Researcher: The target is ribosome hibernation promoting factor from Pseudomonadota, which helps bacteria keep idle ribosomes in storage. The site lies on strands near its C-terminus.

The target sequence is: MDLQITGLHMEVGDSLKGHCNEAITGISEYFPEIVDANVQFSNKGHIHKVDIKLHASQIHLRAEAEAADYYLAVDDAIEKLKRRLKKYKGRLQKHRRRRDTEKFTRAEQISAVHNKILEESLETAPETETYAPDVQRTDIKEIQTLTVDEAVMQMDLMHTNIFLFNNIDTGAINVVYREDDGSVGWVEIDKVERKAKSA

The starting minibinder is: GRRRRRLRLAAEVAAAVAAVLRDSEGDSTYIIKIKPPKGSHTFVVQFLIFLYDRLLDDDDDDKVASIDFFAFSSGNYLYARLRIRIRQ

A model of the two together, with the target as the first chain:
């Protein structure tokens, strides 16, 4: 497992690096498929901030936390990641069986995913609004190839409101997005063949 | 408020779509299909306005030669056709 620790306009001391290594190692025991982890520290005035991204096999997870010190921020971010990994393990097993099915309509698939996520949001409704980063760069060169269900899970695991992906079922680029009430919308971008206009 | 957040979300979705379309080469035609979670036509209209503005607001106006919008509804889906021509 590769662990990269950086500071945004700051240096990260060996004691804090050690704490990060222990925390990430602990989560690796819970989920041994973790391939790499990126930890970025920053501050905003008096606030100590950490951003942790995990790459595990076919999934990416992200958590942010802010606290009175960096050690507490790391602990909070790790707890968020553990909760999301627990949810993901249950959903991953269900989605693997759907790869055997070739025939489905896109409307039925979107509706099913939408209903599942709404139910899960209601079960885990946070008491306070979770801060999501406003700035999200879309990097077309790193677009993952996923099913719609997997993309919605990635959106949840990355804790973002928008997720761009290549839909494995259609070969077209899709965007899923989450509204304030937890419901999910969907966009498909399909390129028409240049010479097949009359088909 | 809630209205401002939805407008921001629509703008962000439009930006993501525009980024995909900016990777186009030559004479490309796209069909964009959008299904809002509760059939919100207001969100779709705002998305299309933001997308249109982003494609025309490029510093390089020659990059987008024409944009054709055919909006039609089928069930809870709204469709738009987009044609992009790259500068010679």
């Amino acid at each position: 497992m590769d662990l990269q620790i950086t500071g945004l306009h700051m240096e990260v001391g060996d004691s804090l690096k050690g704490h990060c290594n222990e925390a990430i190692t602990g989560i690796s025991e819970y989920f041994p498929e973790i391939v790499d982890a990126n930890v970025q520290f920053s501050n905003k005035g008096h606030i100590h901030k950490v951003d942790i991204k995990l790459h595990a096999s076919q999934i990416h997870l992200r958590a942010e936390a802010e606290a009175a010190d960096y050690y507490l921020a790391v602990d909070d971010a790790i707890e968020k990641l553990k909760r999301r990994l627990k949810k993901y393990k249950g959903r991953l097993q269900k989605h693997r069986r759907r790869r055997d099915t070739e025939k489905f309509t896109r409307a039925e698939q979107i509706s099913a995913v939408h209903n599942k996520i709404l139910e899960e949001s209601l079960e885990t409704a946070p008491e306070t609004e979770t801060y999501a980063p406003d700035v999200q760069r879309t990097d077309i060169k790193e677009i993952q190839t996923l099913t719609v269900d997997e993309a919605v899970m990635q959106m949840d695991l990355m804790h973002t409101n928008i997720f761009l992906f290549n839909n494995i079922d259609t070969g077209a680029i899709n965007v899923v997005y989450r509204e304030d009430d937890g419901s999910v919308g969907w966009v498909e971008i399909d390129k028409v063949e240049r010479k097949a206009k009359s088909a | 408020g809630r209205r401002r957040r939805r407008l921001r979300l629509a703008a962000e979705v439009a930006a993501a779509v525009a980024a995909v379309l900016r990777d186009s080469e030559g004479d490309s035609t796209y069909i964009i299909k959008i299904k809002p979670p509760k059939g919100s036509h207001t969100f779709v209209v705002q998305f299309l306005i933001f997308l249109y503005d982003r494609l025309l607001d490029d510093d390089d106006d020659d990059k987008v030669a024409s944009i054709d919008f055919f909006a039609f509804s089928s069930g809870n889906y709204l469709y738009a056709r987009l044609r992009i021509r790259i500068r010679q």

Modeller: All structures and binding changes here are computed predictions, not observations. Residues we number above 100 are the target's, and the rest are the 88-residue binder's. The binder's first strand pairs with the target backbone from W186 to V192, while its first helix lies across Y177, I189 and their neighbours. Each step is compared with the parent, the best design so far.

Researcher: The first step is P37A/Y77F. Loop residue P37 rests against Y177, E179 and S183 through G185, and Y77, in the third strand, against W186. Is the predicted binding worse?

Modeller: No, it is about the same, so the parent stays. A37 keeps much of the packing and makes a backbone hydrogen bond to Y177. F77 still meets W186, suggesting the tyrosine hydroxyl is dispensable.

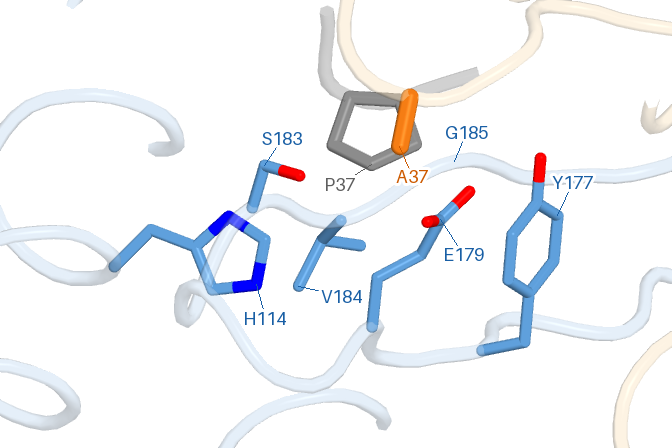
P37A near Y177, E179 and S183, with the old side chain gray, the new one orange and target residues blue. Only one of the repeated predictions is pictured each time, with dashes for its possible hydrogen bonds; the text counts only contacts that most of the models share.

Researcher: In E25D/K35W, loop residue E25 has no lasting contact. K35, in the first strand, lies against I110 and W186 and pairs with the W186 backbone. Is the variant predicted to bind more tightly?

Modeller: No, binding is essentially unchanged, and neither replacement is kept. W35 preserves those contacts and reaches E188, but K33 loses its packing on W186, perhaps cancelling any gain.

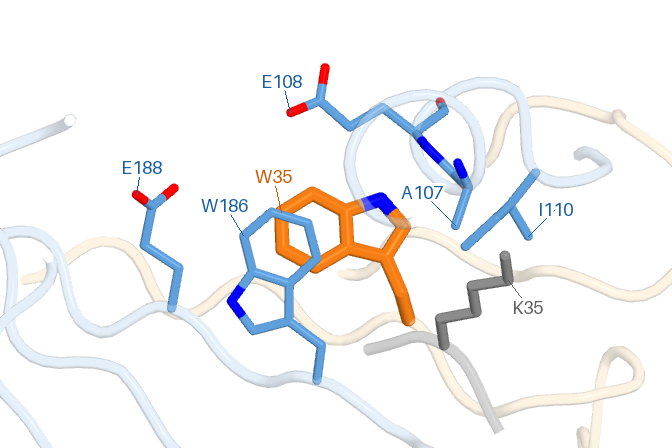
K35W beside I110, W186 and E188.

Researcher: E25D/Y30L/I32R/K35E changes those two again, plus Y30, which covers I189 and K191, and I32, which grazes V187 and E188. Would it make the binder better?

Modeller: Probably not; it looks far worse, with no reliable binding arrangement predicted. Shrinking Y30 and putting a charge near V187 could both disturb the paired strand, but their effects cannot be separated.

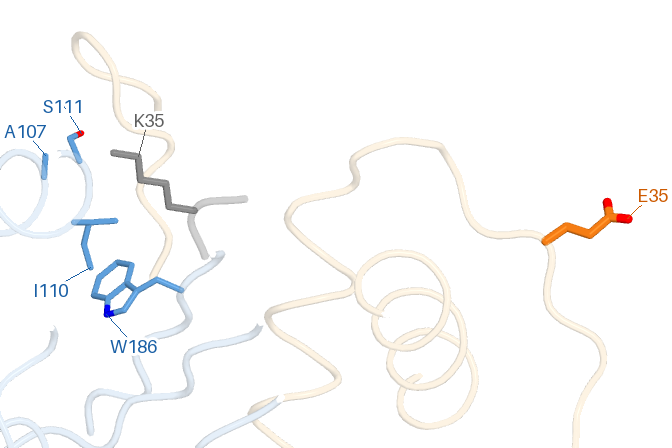
K35E with I110 and W186.

Researcher: R6E/R8M/E12Q/V17K alters the first helix. R6 forms a salt bridge with E179, R8 has no regular partner, E12 brushes I162, and V17 sits on I189. Which way does predicted affinity move?

Modeller: Sharply downward, and the complex becomes uncertain. Lysine facing the nonpolar I189 is a plausible cause, as is repulsion between E6 and E179.

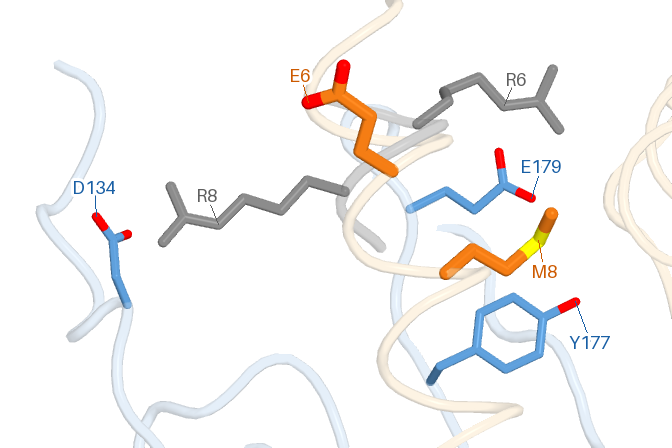
R8M and R6E with D134, Y177 and E179.

Researcher: R6H/R8Y/S28D/I32R revisits both helix arginines and I32, and changes S28, which just reaches K191. Is this a worse binder in the model?

Modeller: Yes, much worse, again without a dependable placement. Both variants containing I32R behave this way, which casts suspicion on a charge there without proving the case.

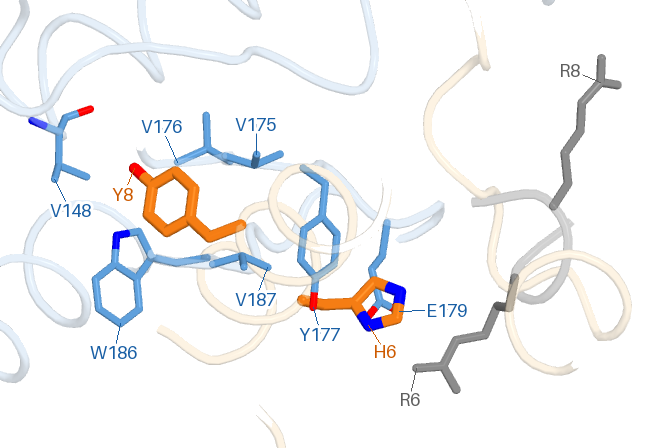
R8Y and R6H with Y177, E179 and V187.

Researcher: Take R8N/E12I/D23Y/I34V. R8 and E12 contribute little contact, D23 in the first helix leans on I140, and I34 in the first strand on V187. Is tighter binding expected?

Modeller: No, it is essentially unchanged, so the parent remains. I12 packs against I117 and I162, Y23 adds R137, and V34 retains V187. However, the binder shifts and loses the R5–D180 and R6–E179 salt bridges. New packing may offset that loss.

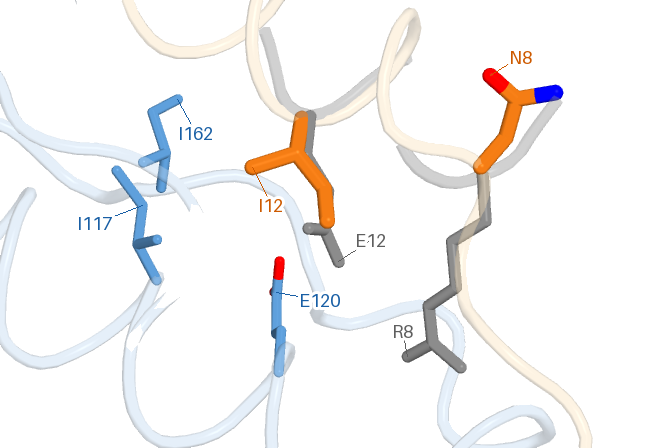
E12I and R8N with I117, E120 and I162.

Researcher: In R5K/A19R/V20Y/I31V, R5 bridges to D180, A19 skims T138 and I140, and V20 nestles among I140, L164, I173 and I189. I31 pairs with the D190 backbone and touches V192. Would this improve the binder?

Modeller: Probably not; the prediction is far worse. K5 loses its bridge, R19 finds no partner, and V31 keeps the old contacts. Y20 retains only I173, suggesting that a ring is too bulky for this hydrophobic patch.

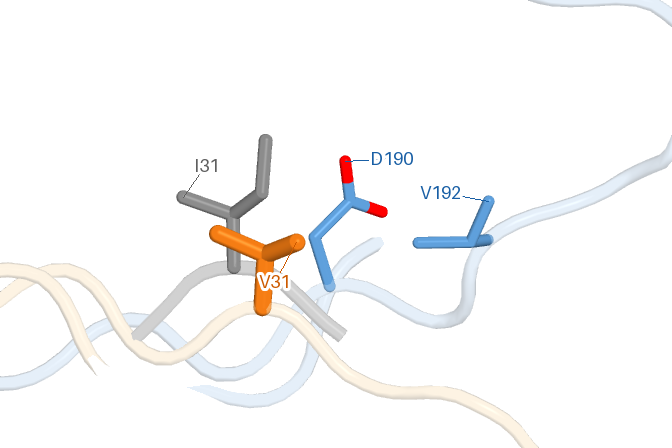
I31V beside D190 and V192.

Researcher: V20I/S28A/I32M/K35R changes that same valine, the lightly touching S28 and I32, and K35 on I110 and W186. Where does computed affinity go?

Modeller: Steeply downward. M32 gains I189 and A28 still only grazes K191, but R35 loses I110, and I20 loses I140 and I189. Even one extra carbon may fit poorly at position 20, though no variant isolates it.

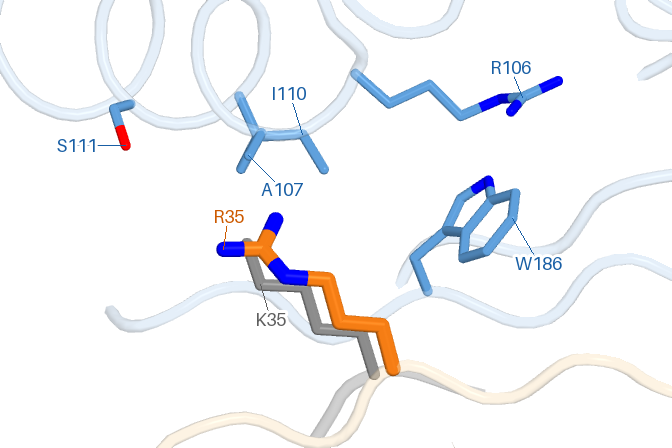
K35R with I110 and W186.

Researcher: R5E/D27R/K35F/P37E replaces the partner of D180, a loop aspartate without contacts, the lysine on W186 and the proline by E179. Does the model make this a worse binder?

Modeller: Yes, far worse, despite a new K33–E188 salt bridge. E5 hardly reaches D180, R27 stays unengaged, F35 loses I110, and E37 keeps only S183. The acidic stretch from E179 to D181 probably repels the added glutamates.

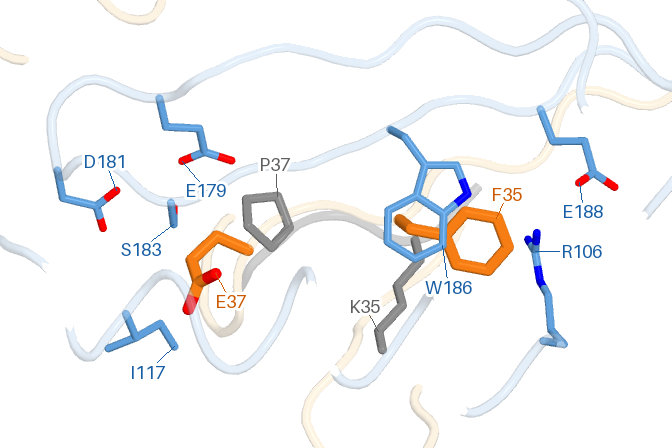
P37E and K35F with E179, D181, S183 and W186.

Researcher: In A16V/P37A, A16 in the first helix only brushes V175, while P37 sits against Y177 and the turn beyond it. Is this predicted to bind more tightly?

Modeller: Yes, and it becomes the parent. V16 packs against L164, A37 touches E179, S183 and V184, and K38 gains S183, although R6 loses its salt bridge. Since P37A with Y77F is neutral, added hydrophobic packing by V16 is the likelier explanation, but it is never tried alone.

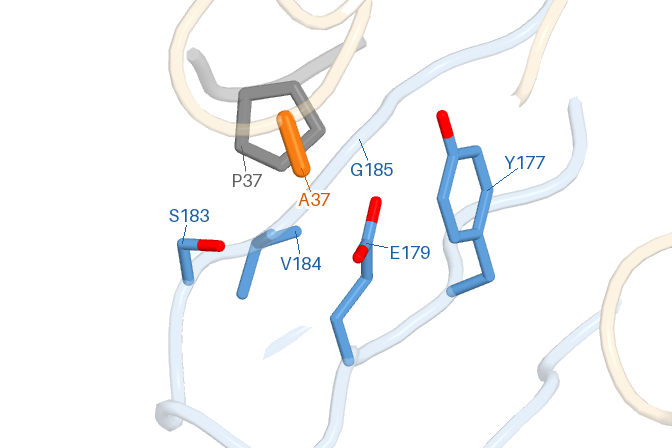
P37A with E179, S183 and V184.

Researcher: On this parent, consider E12T/I31V/I32L/F47Q. I31 meets D190 and V192. E12 grazes I162, while I32 and the second helix's F47 both graze V187. Would the binder be better?

Modeller: Probably not; it is modelled as far worse. T12 gains packing on I162 and V175, L32 gains I189, and V31 holds its contacts. But Q47 has no steady contact, F43 leaves Y177, and L9 leaves I162. A polar residue at 47 may unsettle the second helix's packing.

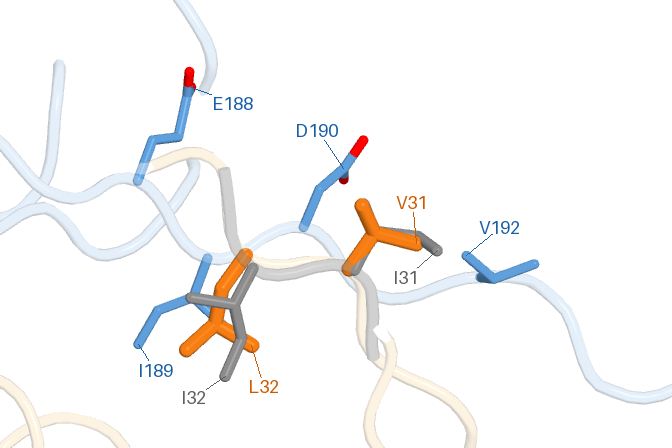
I31V and I32L with I189, D190 and V192.

Researcher: In K38Y/F43V, loop residue K38 forms a salt bridge with D181 and touches S183, and F43, in the second helix, rests on Y177. Which direction does predicted affinity take?

Modeller: Downward, even though the R6–E179 bridge returns. Y38 is uncharged and scarcely meets D181 or S183, while V43 appears too short to reach Y177. Either loss could be responsible.

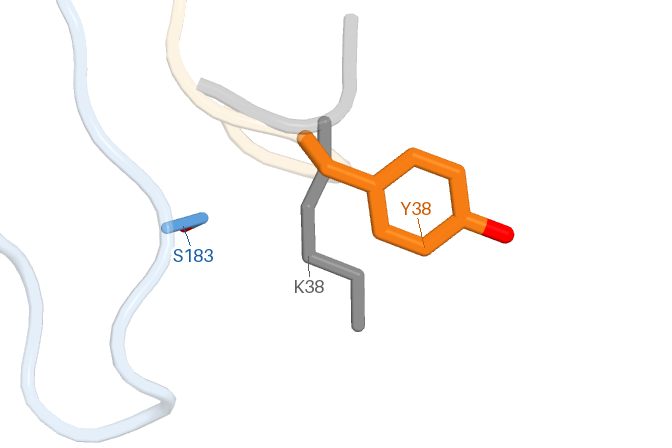
K38Y beside S183.

Researcher: For R2I/L21K/Y30M/D60Q, R2 and L21 in the first helix lightly touch D180 and I189 respectively. Y30 lies on K191, and loop residue D60 has no steady partner. Is the modelled binding worse?

Modeller: Yes, much worse, with no trustworthy arrangement. Removing the Y30 ring or placing lysine near I189 might explain it, echoing the variants with Y30L and V17K.

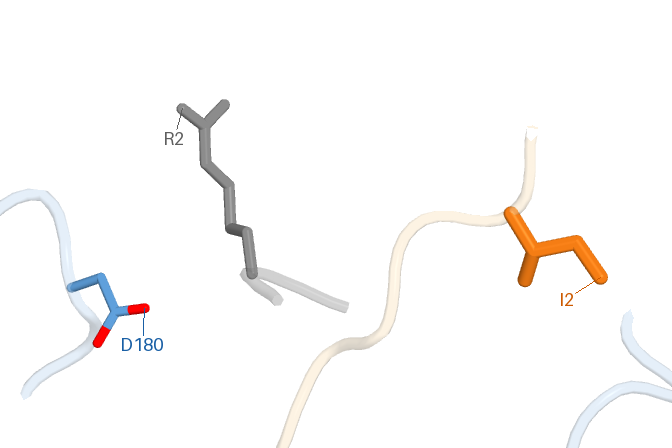
R2I with D180.

Researcher: In D23Q/I32L/D58G/D60P, I32 grazes V187 and E188. In this parent, D23 has no lasting contact, nor do D58 in the second helix and D60 in the following loop. Is tighter binding predicted?

Modeller: Yes, and all four replacements pass into the new parent. Q23 packs against I140 and L32 against I189, while F47 settles onto V187 and the A37 backbone bonds to Y177. G58 and P60 stay off the interface. Better packing probably helps, but I32L also appears in a much weaker variant, so it cannot take the credit alone.

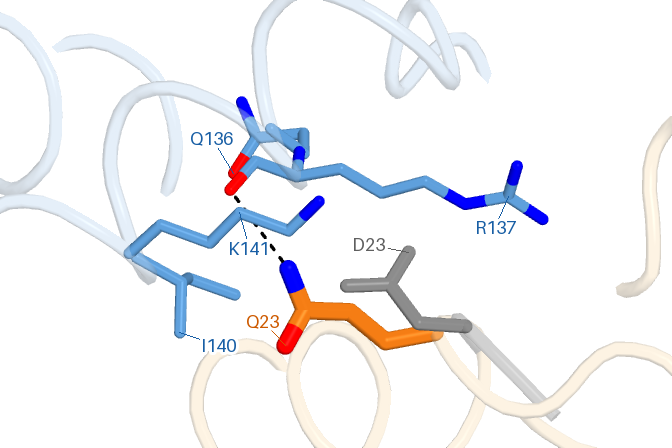
D23Q with Q136, R137 and I140.

Researcher: In R22K/S28A/L32A/R54Q, the helix residues R22 and R54 have no regular contacts, S28 brushes K191, and L32 lies on I189. Would this make a better binder?

Modeller: Probably not; the prediction is far worse. Positions 22, 28 and 54 show no contact change, but A32 hardly reaches I189. F47 also leaves V187, and S24 loses a hydrogen bond to K191. The smaller side chain at 32 plausibly loosens the surrounding interface.

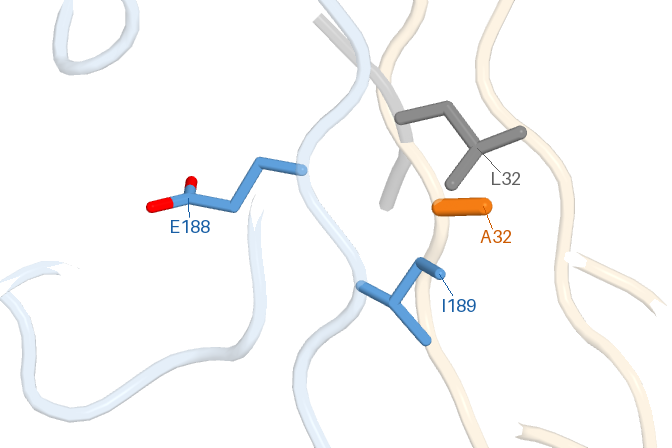
L32A beside E188 and I189.

Researcher: Which design is best overall?

Modeller: The one carrying A16V/D23Q/I32L/P37A/D58G/D60P, which has a confidently modelled interface and is predicted to bind better than the start.

Its sequence is: GRRRRRLRLAAEVAAVVAAVLRQSEGDSTYILKIKPAKGSHTFVVQFLIFLYDRLLDGDPDDKVASIDFFAFSSGNYLYARLRIRIRQ

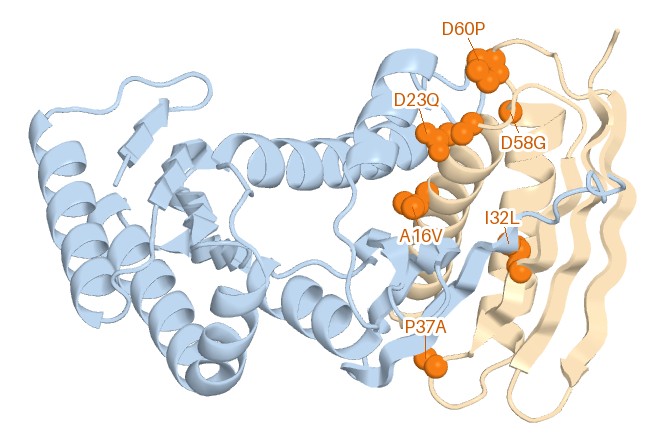
The final complex, with the target pale blue, the binder pale orange and side chains that differ from the start as orange spheres.

Researcher: What does this target want from a binder?

Modeller: The predictions favor a strand whose backbone pairs with W186, E188, D190 and V192, through binder positions 35, 33, 31 and 29. Beside it they favor compact hydrophobic side chains: valines at 13, 16, 17 and 20 over I162, L164, I173, Y177 and I189, with leucine at 32 also on I189. Aromatic rings suit 30, 43 and 47, against K191, Y177 and V187. At the edges, glutamine at 23 meets I140, alanine fits at 37, and positive charges at 5 and 38 complement D180 and D181.

They disfavor charges near I189, acids facing E179 through D181, larger residues at 20, alanine at 32, and removing those rings. These preferences are inferred from combined replacements, so each is tentative.